# Designing a minibinder for a GyrI-like domain

A tyrosine sits on a helix of the target, between phenylalanines and near several lysines and arginines. The target is a GyrI-like small molecule binding domain-containing protein from Actinomycetota, and the binder is a helical miniprotein of 93 residues.

Target: MAKVDLTQQVEAYRARVGRFDVVTVPPLTYLMVDGHGDPNTSDAYRDAVSSVFPLAYALKFLSKRELDRDYGVPPLEALWSADDMAAFTTTRDTSRWDWTLLNLVPGWVSPEHVEAARAQVARKGGAPVLDAVRLEPFDEGLVVQTLHVGPYDAEGPVLATLHDEVIPGRGLRMTGRHHEVYLNDARRTAPERLRTILRQPVEPVEPVEPELP

Starting binder: NFRELLDEAEELYDEVEEFYELIQKTPKPYIEYEIELMVLVLEYDELREEFVEEYEKNGDSLTEEEREEAEEIMRLLREILEILQKIKERLSQ

A model of the two together, with the target as the first chain:
Amino acid sequence: MAKVDLTQQVEAYRARVGRFDVVTVPPLTYLMVDGHGDPNTSDAYRDAVSSVFPLAYALKFLSKRELDRDYGVPPLEALWSADDMAAFTTTRDTSRWDWTLLNLVPGWVSPEHVEAARAQVARKGGAPVLDAVRLEPFDEGLVVQTLHVGPYDAEGPVLATLHDEVIPGRGLRMTGRHHEVYLNDARRTAPERLRTILRQPVEPVEPVEPELP
Amino acid sequence: NFRELLDEAEELYDEVEEFYELIQKTPKPYIEYEIELMVLVLEYDELREEFVEEYEKNGDSLTEEEREEAEEIMRLLREILEILQKIKERLSQ
């Protein structure tokens, strides 16, 4: 049987370098887990990844075996926030970041399927924050996004352009959290070839009506 | 069926071998390498379980072609596990 690519029909999983596209992200459902701190060094990030991936794969295996519906585990995604926007763009002080890891799941998956997969992972052990991984629908809606090709620490300038020039220039304002989709595996891809979707939820700014004298 | 499992085993072998070559070229381990090893081990465990399940389903009614495919799958699974163990040992240094 053929594996389903969960992202194939979703425009928001495609982006181009040098272009800032306004797209609507449809309602999607993810495995999610929250954390705080430096993703490069913190135990919290390691524990989250070590819990979300076993659950994602157990769910994929359950879907293949019990539902006769196989799919590829989609790319890892993250939502990022900090108490100061400079922590994302200019200083990139990763120790101050709050994050949520996301992994897209198919529409045919139910909470009951996730709980069965969770029980299987729990019996095997090794998933430190497994109980914190949740199934959550997320309606991100209208966004502006672009493709960054290159090292993660080179994202600052393109994010500044997105936030300071593109979004205001299109009559939009930022909402929600900064969102990244990691399209290829950093472990098998040289930093200069990494492909990351950089996404910012937005909403239209209403024009100010002129005041009458 | 065994043909599909053999194709999956060959694909996993290529991925594991490529990863092993990558980590040998890298002077320092990264957390991403530990995550990749975890993913590859999960894929190996699933493939092994699917193979055992398929083998038990057919019992002693395997065709000659299926028997040859099953033997090759077993060989690939052993080689994959050996490489995964080498990766783990390398990342522990």

The binder's second helix lies across the target's Phe53, Tyr57 and Phe61, with its glutamates reaching toward the surrounding positive charges. Every structure and effect on binding here is a computer prediction, not a measurement.

## Glu34→Arg + Glu43→Phe + Glu46→Lys

Binder Glu34 forms a salt bridge with the target's Arg46, Glu43 grazes its Tyr57, and Glu46 rests on its Phe61. Does replacing all three reduce affinity?

Yes, predicted affinity falls sharply, and no reliable bound arrangement emerges. Trading acids for bases probably suits this positive surface poorly, though no single change can be blamed.

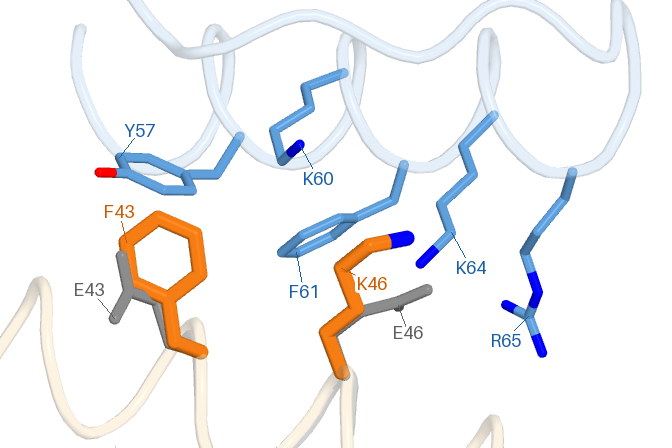
Glu43→Phe and Glu46→Lys, overlaid on the earlier pose near target Tyr57 and Phe61, with old side chains gray, new ones orange and target residues blue. The close-ups each come from a single predicted structure, whose polar contacts are dashed; the text counts only contacts that most of the models share.

## Val39→Asn

Binder Val39, in the second helix, lies against the target's Tyr57. Does a polar asparagine help or harm?

It helps predicted binding, and this design becomes the running best. Asn39 touches both Phe53 and Tyr57 of the target, and binder Leu42 also reaches Phe53. The flat amide may fit against these rings better than a branched valine.

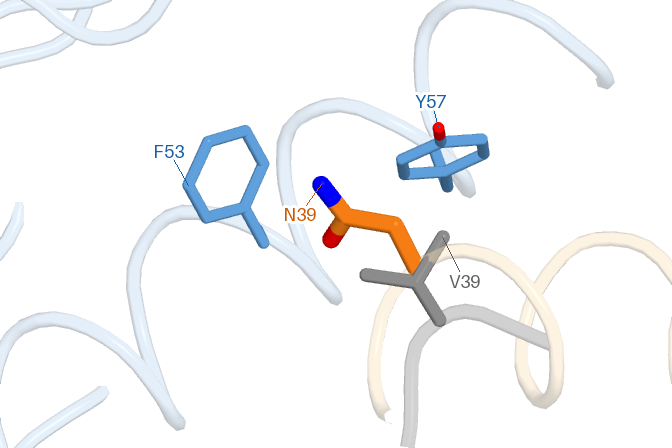
Val39→Asn beside target Phe53 and Tyr57.

## Leu22→Phe + Glu32→Lys

In the running best, Leu22 of the first helix touches the target's Thr189. Binder Glu32 hydrogen-bonds to target Tyr152 and contacts Leu194. How do these changes alter recognition?

Modelled recognition worsens. Phe22 spreads over the target's Arg187, Arg188 and Thr189, while Lys32 meets Tyr152 and Tyr182 without the hydrogen bond. Binder Met38 and Leu42 lose their hold on target Ser50 and Phe53, respectively, so either change may be nudging the central helix.

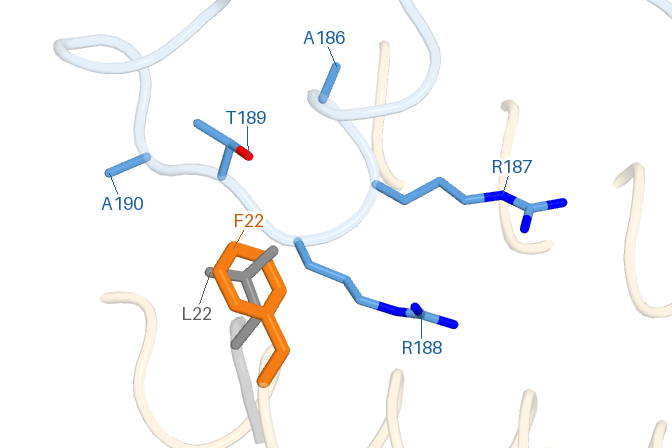
Leu22→Phe beside the target loop from Ala186 to Ala190.

## Glu8→Asp + Glu43→His

Binder Glu8 pairs with the target's Lys64, and Glu43 now hydrogen-bonds to its Tyr57. With both replaced, is binding predicted to drop?

Yes, steeply, and the binder finds no dependable placement. Aspartate keeps the charge but shortens the reach, whereas histidine gives up the charge. That makes position 43 the likelier cause, though this pair cannot establish it.

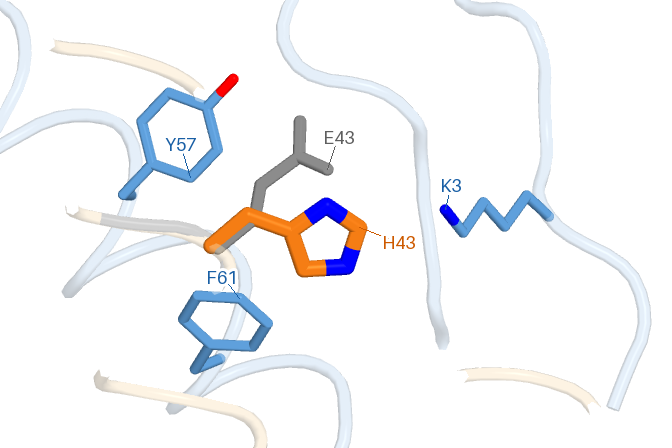
Glu43→His, overlaid on the earlier pose near target Lys3, Tyr57 and Phe61.

## Leu42→Ala

Binder Leu42 nestles among the target's Phe53, Pro54 and Tyr57. Is there any benefit in trimming it?

None: it is a large predicted liability, leaving no trustworthy model of the complex. With the helix seated as it is here, alanine probably falls short of filling the hydrophobic space.

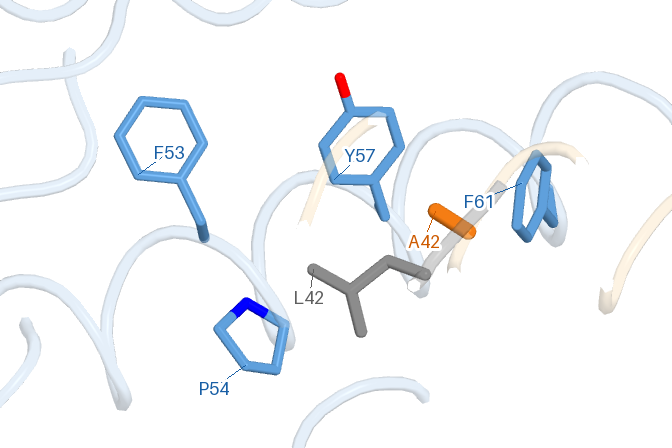
Leu42→Ala among target Phe53, Pro54, Tyr57 and Phe61.

## Glu18→Arg + Tyr30→Phe + Glu49→Asp

Binder Glu18 and Glu49 form salt bridges with the target's Arg187 and Lys124, respectively, and the binder's loop residue Tyr30 leans on target Pro191. Could these changes boost binding?

No, predicted binding stays about level. Asp49 keeps its bridge, Phe30 adds target Leu194, and Arg18 sits close to the like charge of target Arg188. The effects may be small, or may cancel.

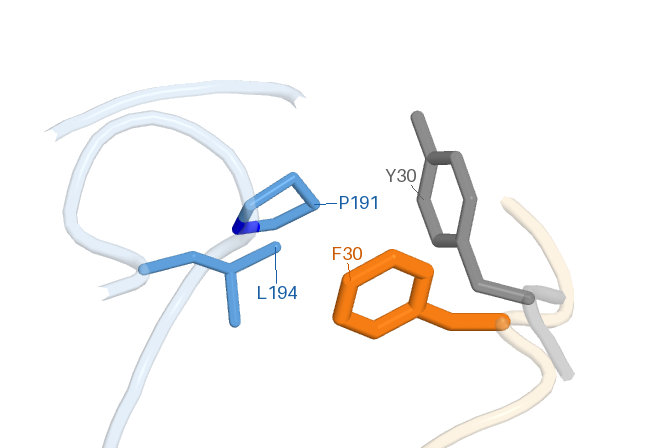
Tyr30→Phe beside target Pro191 and Leu194.

## Glu32→Val + Glu50→Tyr

Binder Glu32 still hydrogen-bonds to the target's Tyr152, while Glu50, far along the same helix, pairs with its Lys64. Does giving up both acids reduce affinity?

No, predicted affinity rises greatly, giving a new running best. Val32 only brushes the target's Tyr152, Ala186 and Leu194, and Tyr50 lies against its Arg65. An aromatic ring can pack well along arginine, and valine may cost less to bury than glutamate, but their shares of the gain are unknown.

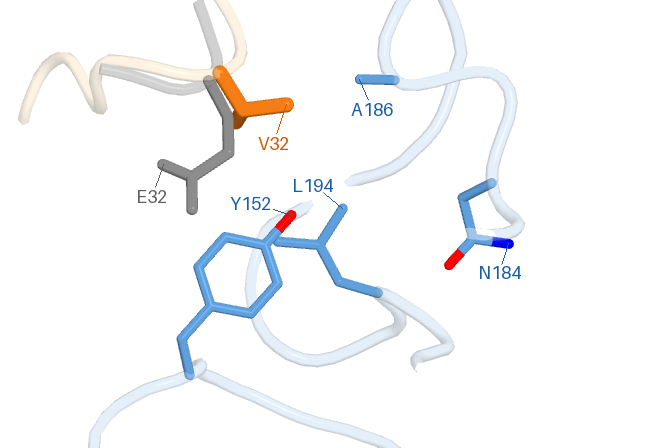
Glu32→Val near target Tyr152, Asn184, Ala186 and Leu194.

## Glu15→Asp

Glu15, on the binder's first helix, bridges to the target's Arg187 and Arg188. Does shortening it help or harm?

Neither, really, in the prediction. Asp15 keeps both partners, presumably because the flexible arginines adjust to a shorter acid. The running best keeps its glutamate.

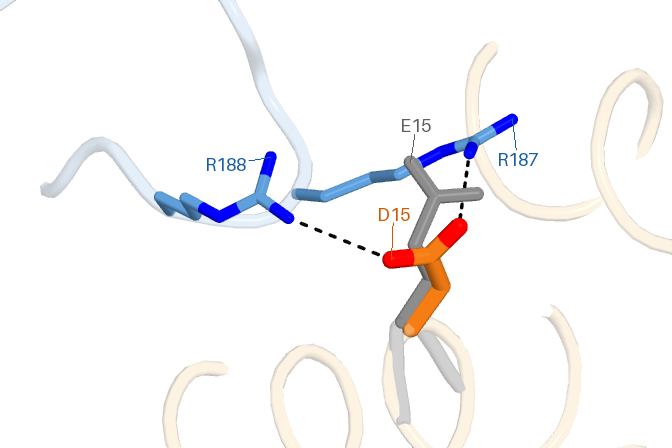
Glu15→Asp facing target Arg187 and Arg188.

## Glu46→Leu

Binder Glu46 rests on the target's Phe61 and now also pairs with its Arg65. How does leucine alter recognition?

Predicted recognition worsens. Leu46 touches target Tyr57 and Phe61 but cannot form the salt bridge. Glutamate seems to do two jobs here, packing with its stem and pairing with its tip.

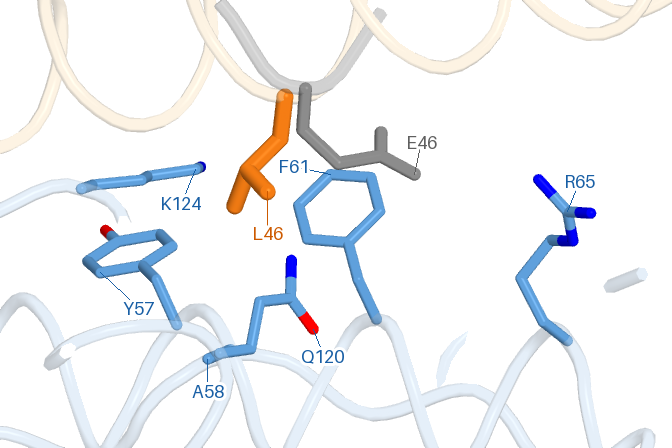
Glu46→Leu among target Tyr57, Phe61, Arg65 and Lys124.

## Glu18→Met + Phe19→Met + Glu46→Lys

Binder Glu18 pairs with the target's Arg188, Phe19 lies on its Arg187, and Glu46 still contacts its Phe61 and Arg65. If all three are replaced, is binding expected to drop?

Yes, by a wide margin. The methionines keep touching the arginines, but the bridge from position 18 goes, as does that from binder Glu15 to Arg187. Lys46 loses its bridge and approaches the target's Lys124. That repulsion would fit the other results at 46, although it is not isolated here.

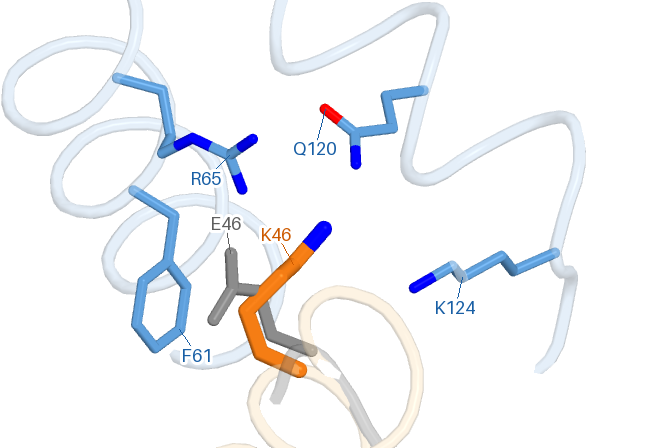
Glu46→Lys near target Phe61, Arg65, Gln120 and Lys124.

## Glu18→Ala + Ile31→Leu

Binder Glu18 has its bridge to the target's Arg188, and Ile31, early in the second helix, touches its Tyr45 and Arg46. Is there any benefit from this pair?

Yes, a predicted benefit, and the design becomes the running best. Ala18 just skims the target's Arg187 and Arg188, while Leu31 keeps only Tyr45. These contacts do not explain the gain, but the bridge from 18 appears dispensable.

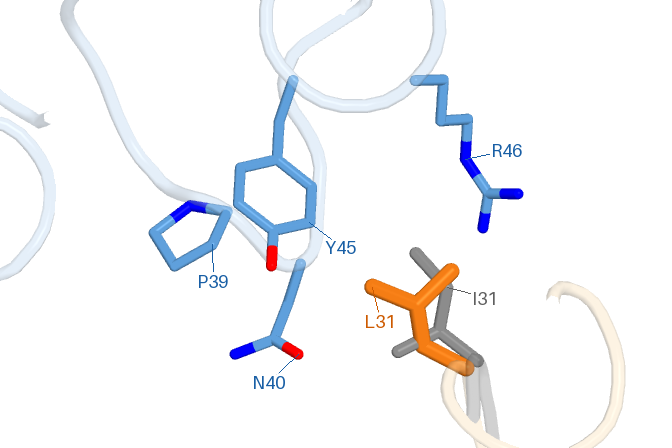
Ile31→Leu near target Pro39, Asn40, Tyr45 and Arg46.

## Met38→Ile + Glu82→Gln

Binder Met38 stretches across the target's Val49, Ser50 and Phe53, while Glu82, on the third helix, has no lasting contact. Could these changes boost binding?

No, they likely reduce it. Ile38 loses target Phe53 and hardly reaches Val49 and Ser50, and Gln82 remains uninvolved. Losing methionine's long, flexible reach is the more plausible cause, though the changes were made together.

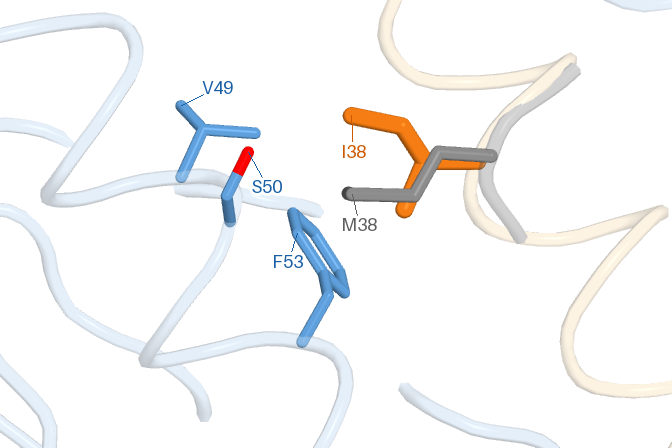
Met38→Ile beside target Val49, Ser50 and Phe53.

## Glu15→Asp

In the current running best, Glu15 pairs with the target's Arg188 and lies near its acidic Asp185. Does aspartate reduce affinity in this setting?

No, predicted affinity is essentially unchanged. Asp15 bridges to both target Arg187 and Arg188, yet the tidier pairing brings no clear gain. Either acid seems to serve.

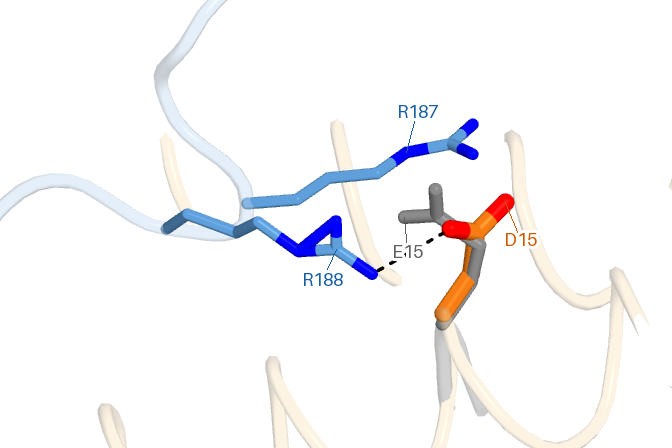
Glu15→Asp next to target Arg187 and Arg188.

## Glu43→Lys

Binder Glu43 now lies against the target's Tyr57 and Phe61 and pairs with its Arg187. Does reversing the charge help or harm?

It harms predicted binding severely. Lys43 retains only Tyr57, and binder Glu15 and Leu40 lose contacts with the target's arginine loop. The acid probably helps link the target's aromatic helix to that loop, which would fit the poor results of designs carrying phenylalanine or histidine here.

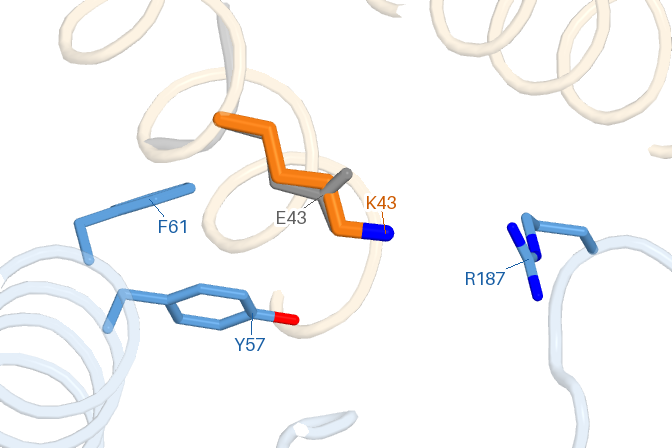
Glu43→Lys among target Tyr57, Phe61 and Arg187.

## Ile35→Val + Glu43→Lys

Binder Ile35 covers the target's Val49 and Phe53, and Glu43 spans its Tyr57, Phe61 and Arg187. How does changing both alter recognition?

Computed recognition is far worse. Val35 keeps only target Val49, and Lys43 only Tyr57. Since the lysine alone causes a large drop, this design says little about the valine, except that it offers no rescue.

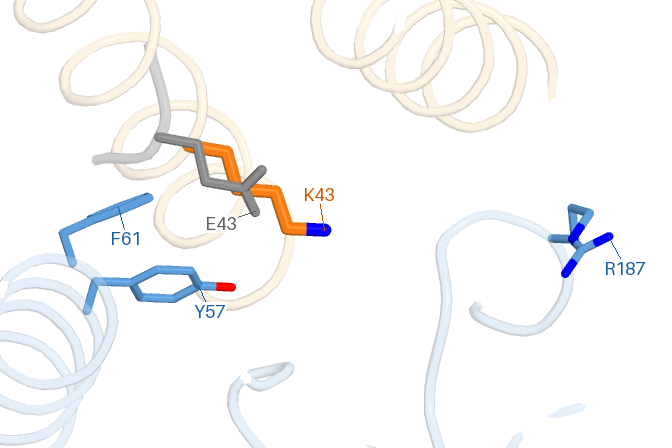
Glu43→Lys, from the paired design, near target Tyr57, Phe61 and Arg187.

## Leu22→Val + Glu36→Met + Leu42→Ala

Binder Leu22 lies along the target loop from Arg187 to Ala190. Glu36 touches target Ala186 and pairs with Arg187, and Leu42 sits on target Pro54 and Tyr57. With all three changed, is binding predicted to drop?

No, it is predicted to rise, and this becomes the running best. The binder shifts: Val22 touches target Arg187, Met36 meets Asn184 and Thr189, and Ala42 reaches Phe53, Pro54 and Tyr57. Binder Glu4 takes over target Lys64 as Glu8 moves to Lys60.

Alanine at 42 was very costly alone in an earlier design. The new seating may bring the helix close enough for a small side chain to suffice, but no one change can claim the gain.

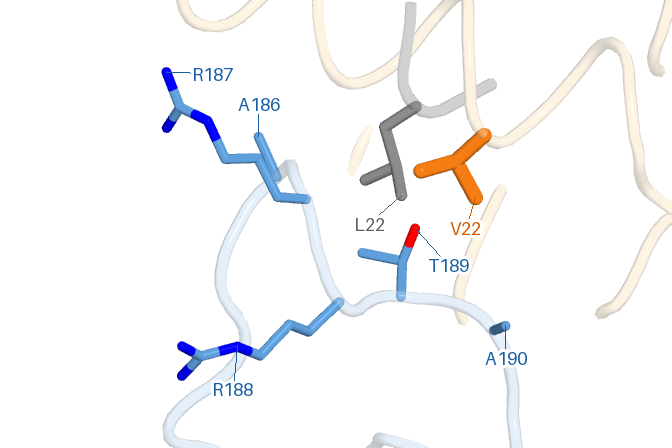
Leu22→Val beside the target loop from Ala186 to Ala190.

## Glu8→Asp + Thr26→Ser + Val32→Arg

Binder Glu8 pairs with the target's Lys60 and touches its Phe61. The binder's loop residue Thr26 makes no stable contact, and Val32 rests on target Tyr152 and Leu194. Is there any benefit from these changes?

No benefit and no harm is predicted. Asp8 switches to the target's Lys3 and Lys64, and Ser26 stays clear. Arg32 hydrogen-bonds to target Thr196 and the backbone of Leu183 and Arg195. The cost of burying a charge may offset those bonds.

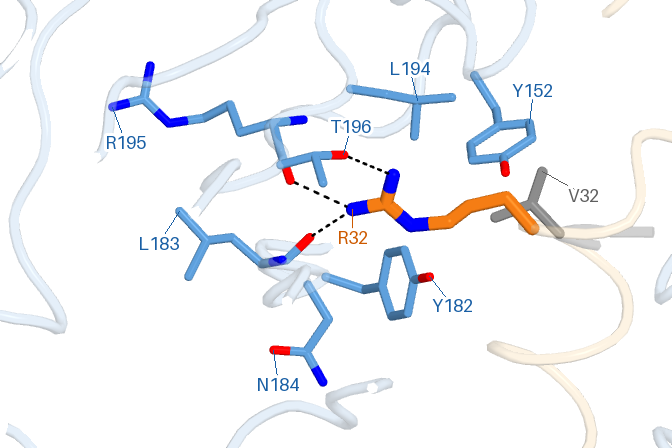
Val32→Arg near target Tyr182, Leu183, Leu194, Arg195 and Thr196.

## Val32→Arg

Binder Val32 again starts against the target's Tyr152 and Leu194. Could arginine by itself boost binding?

No, binding likely stays level. Arg32 lies on the target's Tyr182 and Leu194 and hydrogen-bonds to Thr196 and the Arg195 backbone, but leaves Tyr152. It seems to exchange one adequate set of contacts for another, so valine stays.

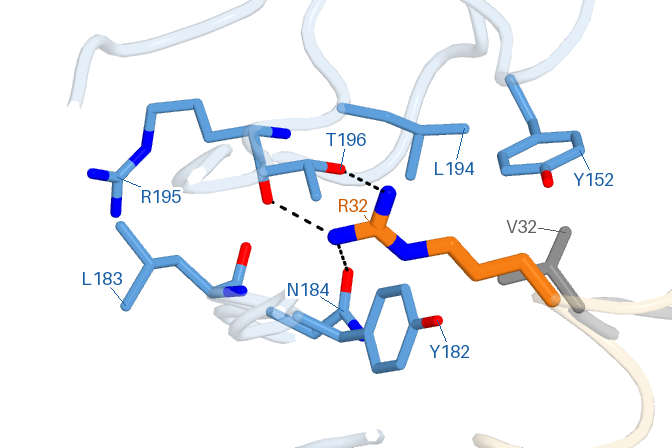
Val32→Arg alone, near target Tyr152, Tyr182, Leu194, Arg195 and Thr196.

## What this target wants

The best design carries Glu18→Ala + Leu22→Val + Ile31→Leu + Glu32→Val + Glu36→Met + Val39→Asn + Leu42→Ala + Glu50→Tyr. Its interface is modelled with confidence, and it is predicted to bind far better than the starting binder.

Final binder: NFRELLDEAEELYDEVEAFYEVIQKTPKPYLVYEIMLMNLVAEYDELREYFVEEYEKNGDSLTEEEREEAEEIMRLLREILEILQKIKERLSQ

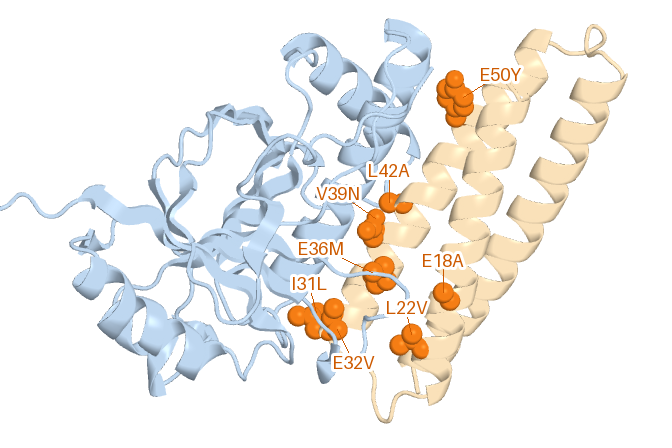
The final complex, with the target pale blue, the binder pale orange and side chains that differ from the start as orange spheres.

The predictions favor a second helix fitted closely to the target's hydrophobic strip. Binder Leu31, Ile35 and the long Met38 cover the region around target Tyr45, Val49 and Ser50. Binder Asn39 meets target Phe53 and, in the final model, hydrogen-bonds to Tyr57. Further along, the aromatic Tyr50 lies across target Phe61, Lys64 and Arg65.

They also favor glutamate at binder positions 43 and 46, where aromatic and basic target residues meet. Every design that replaced either fared worse, and those with lysine far worse, so positive charge there is best avoided.

The edges look more forgiving: binder position 15 takes either acid, 18 needs no salt bridge, and 32 accepts valine or arginine. Position 42 depends on context, and the predictions support alanine only in the shifted arrangement that came with Val22 and Met36.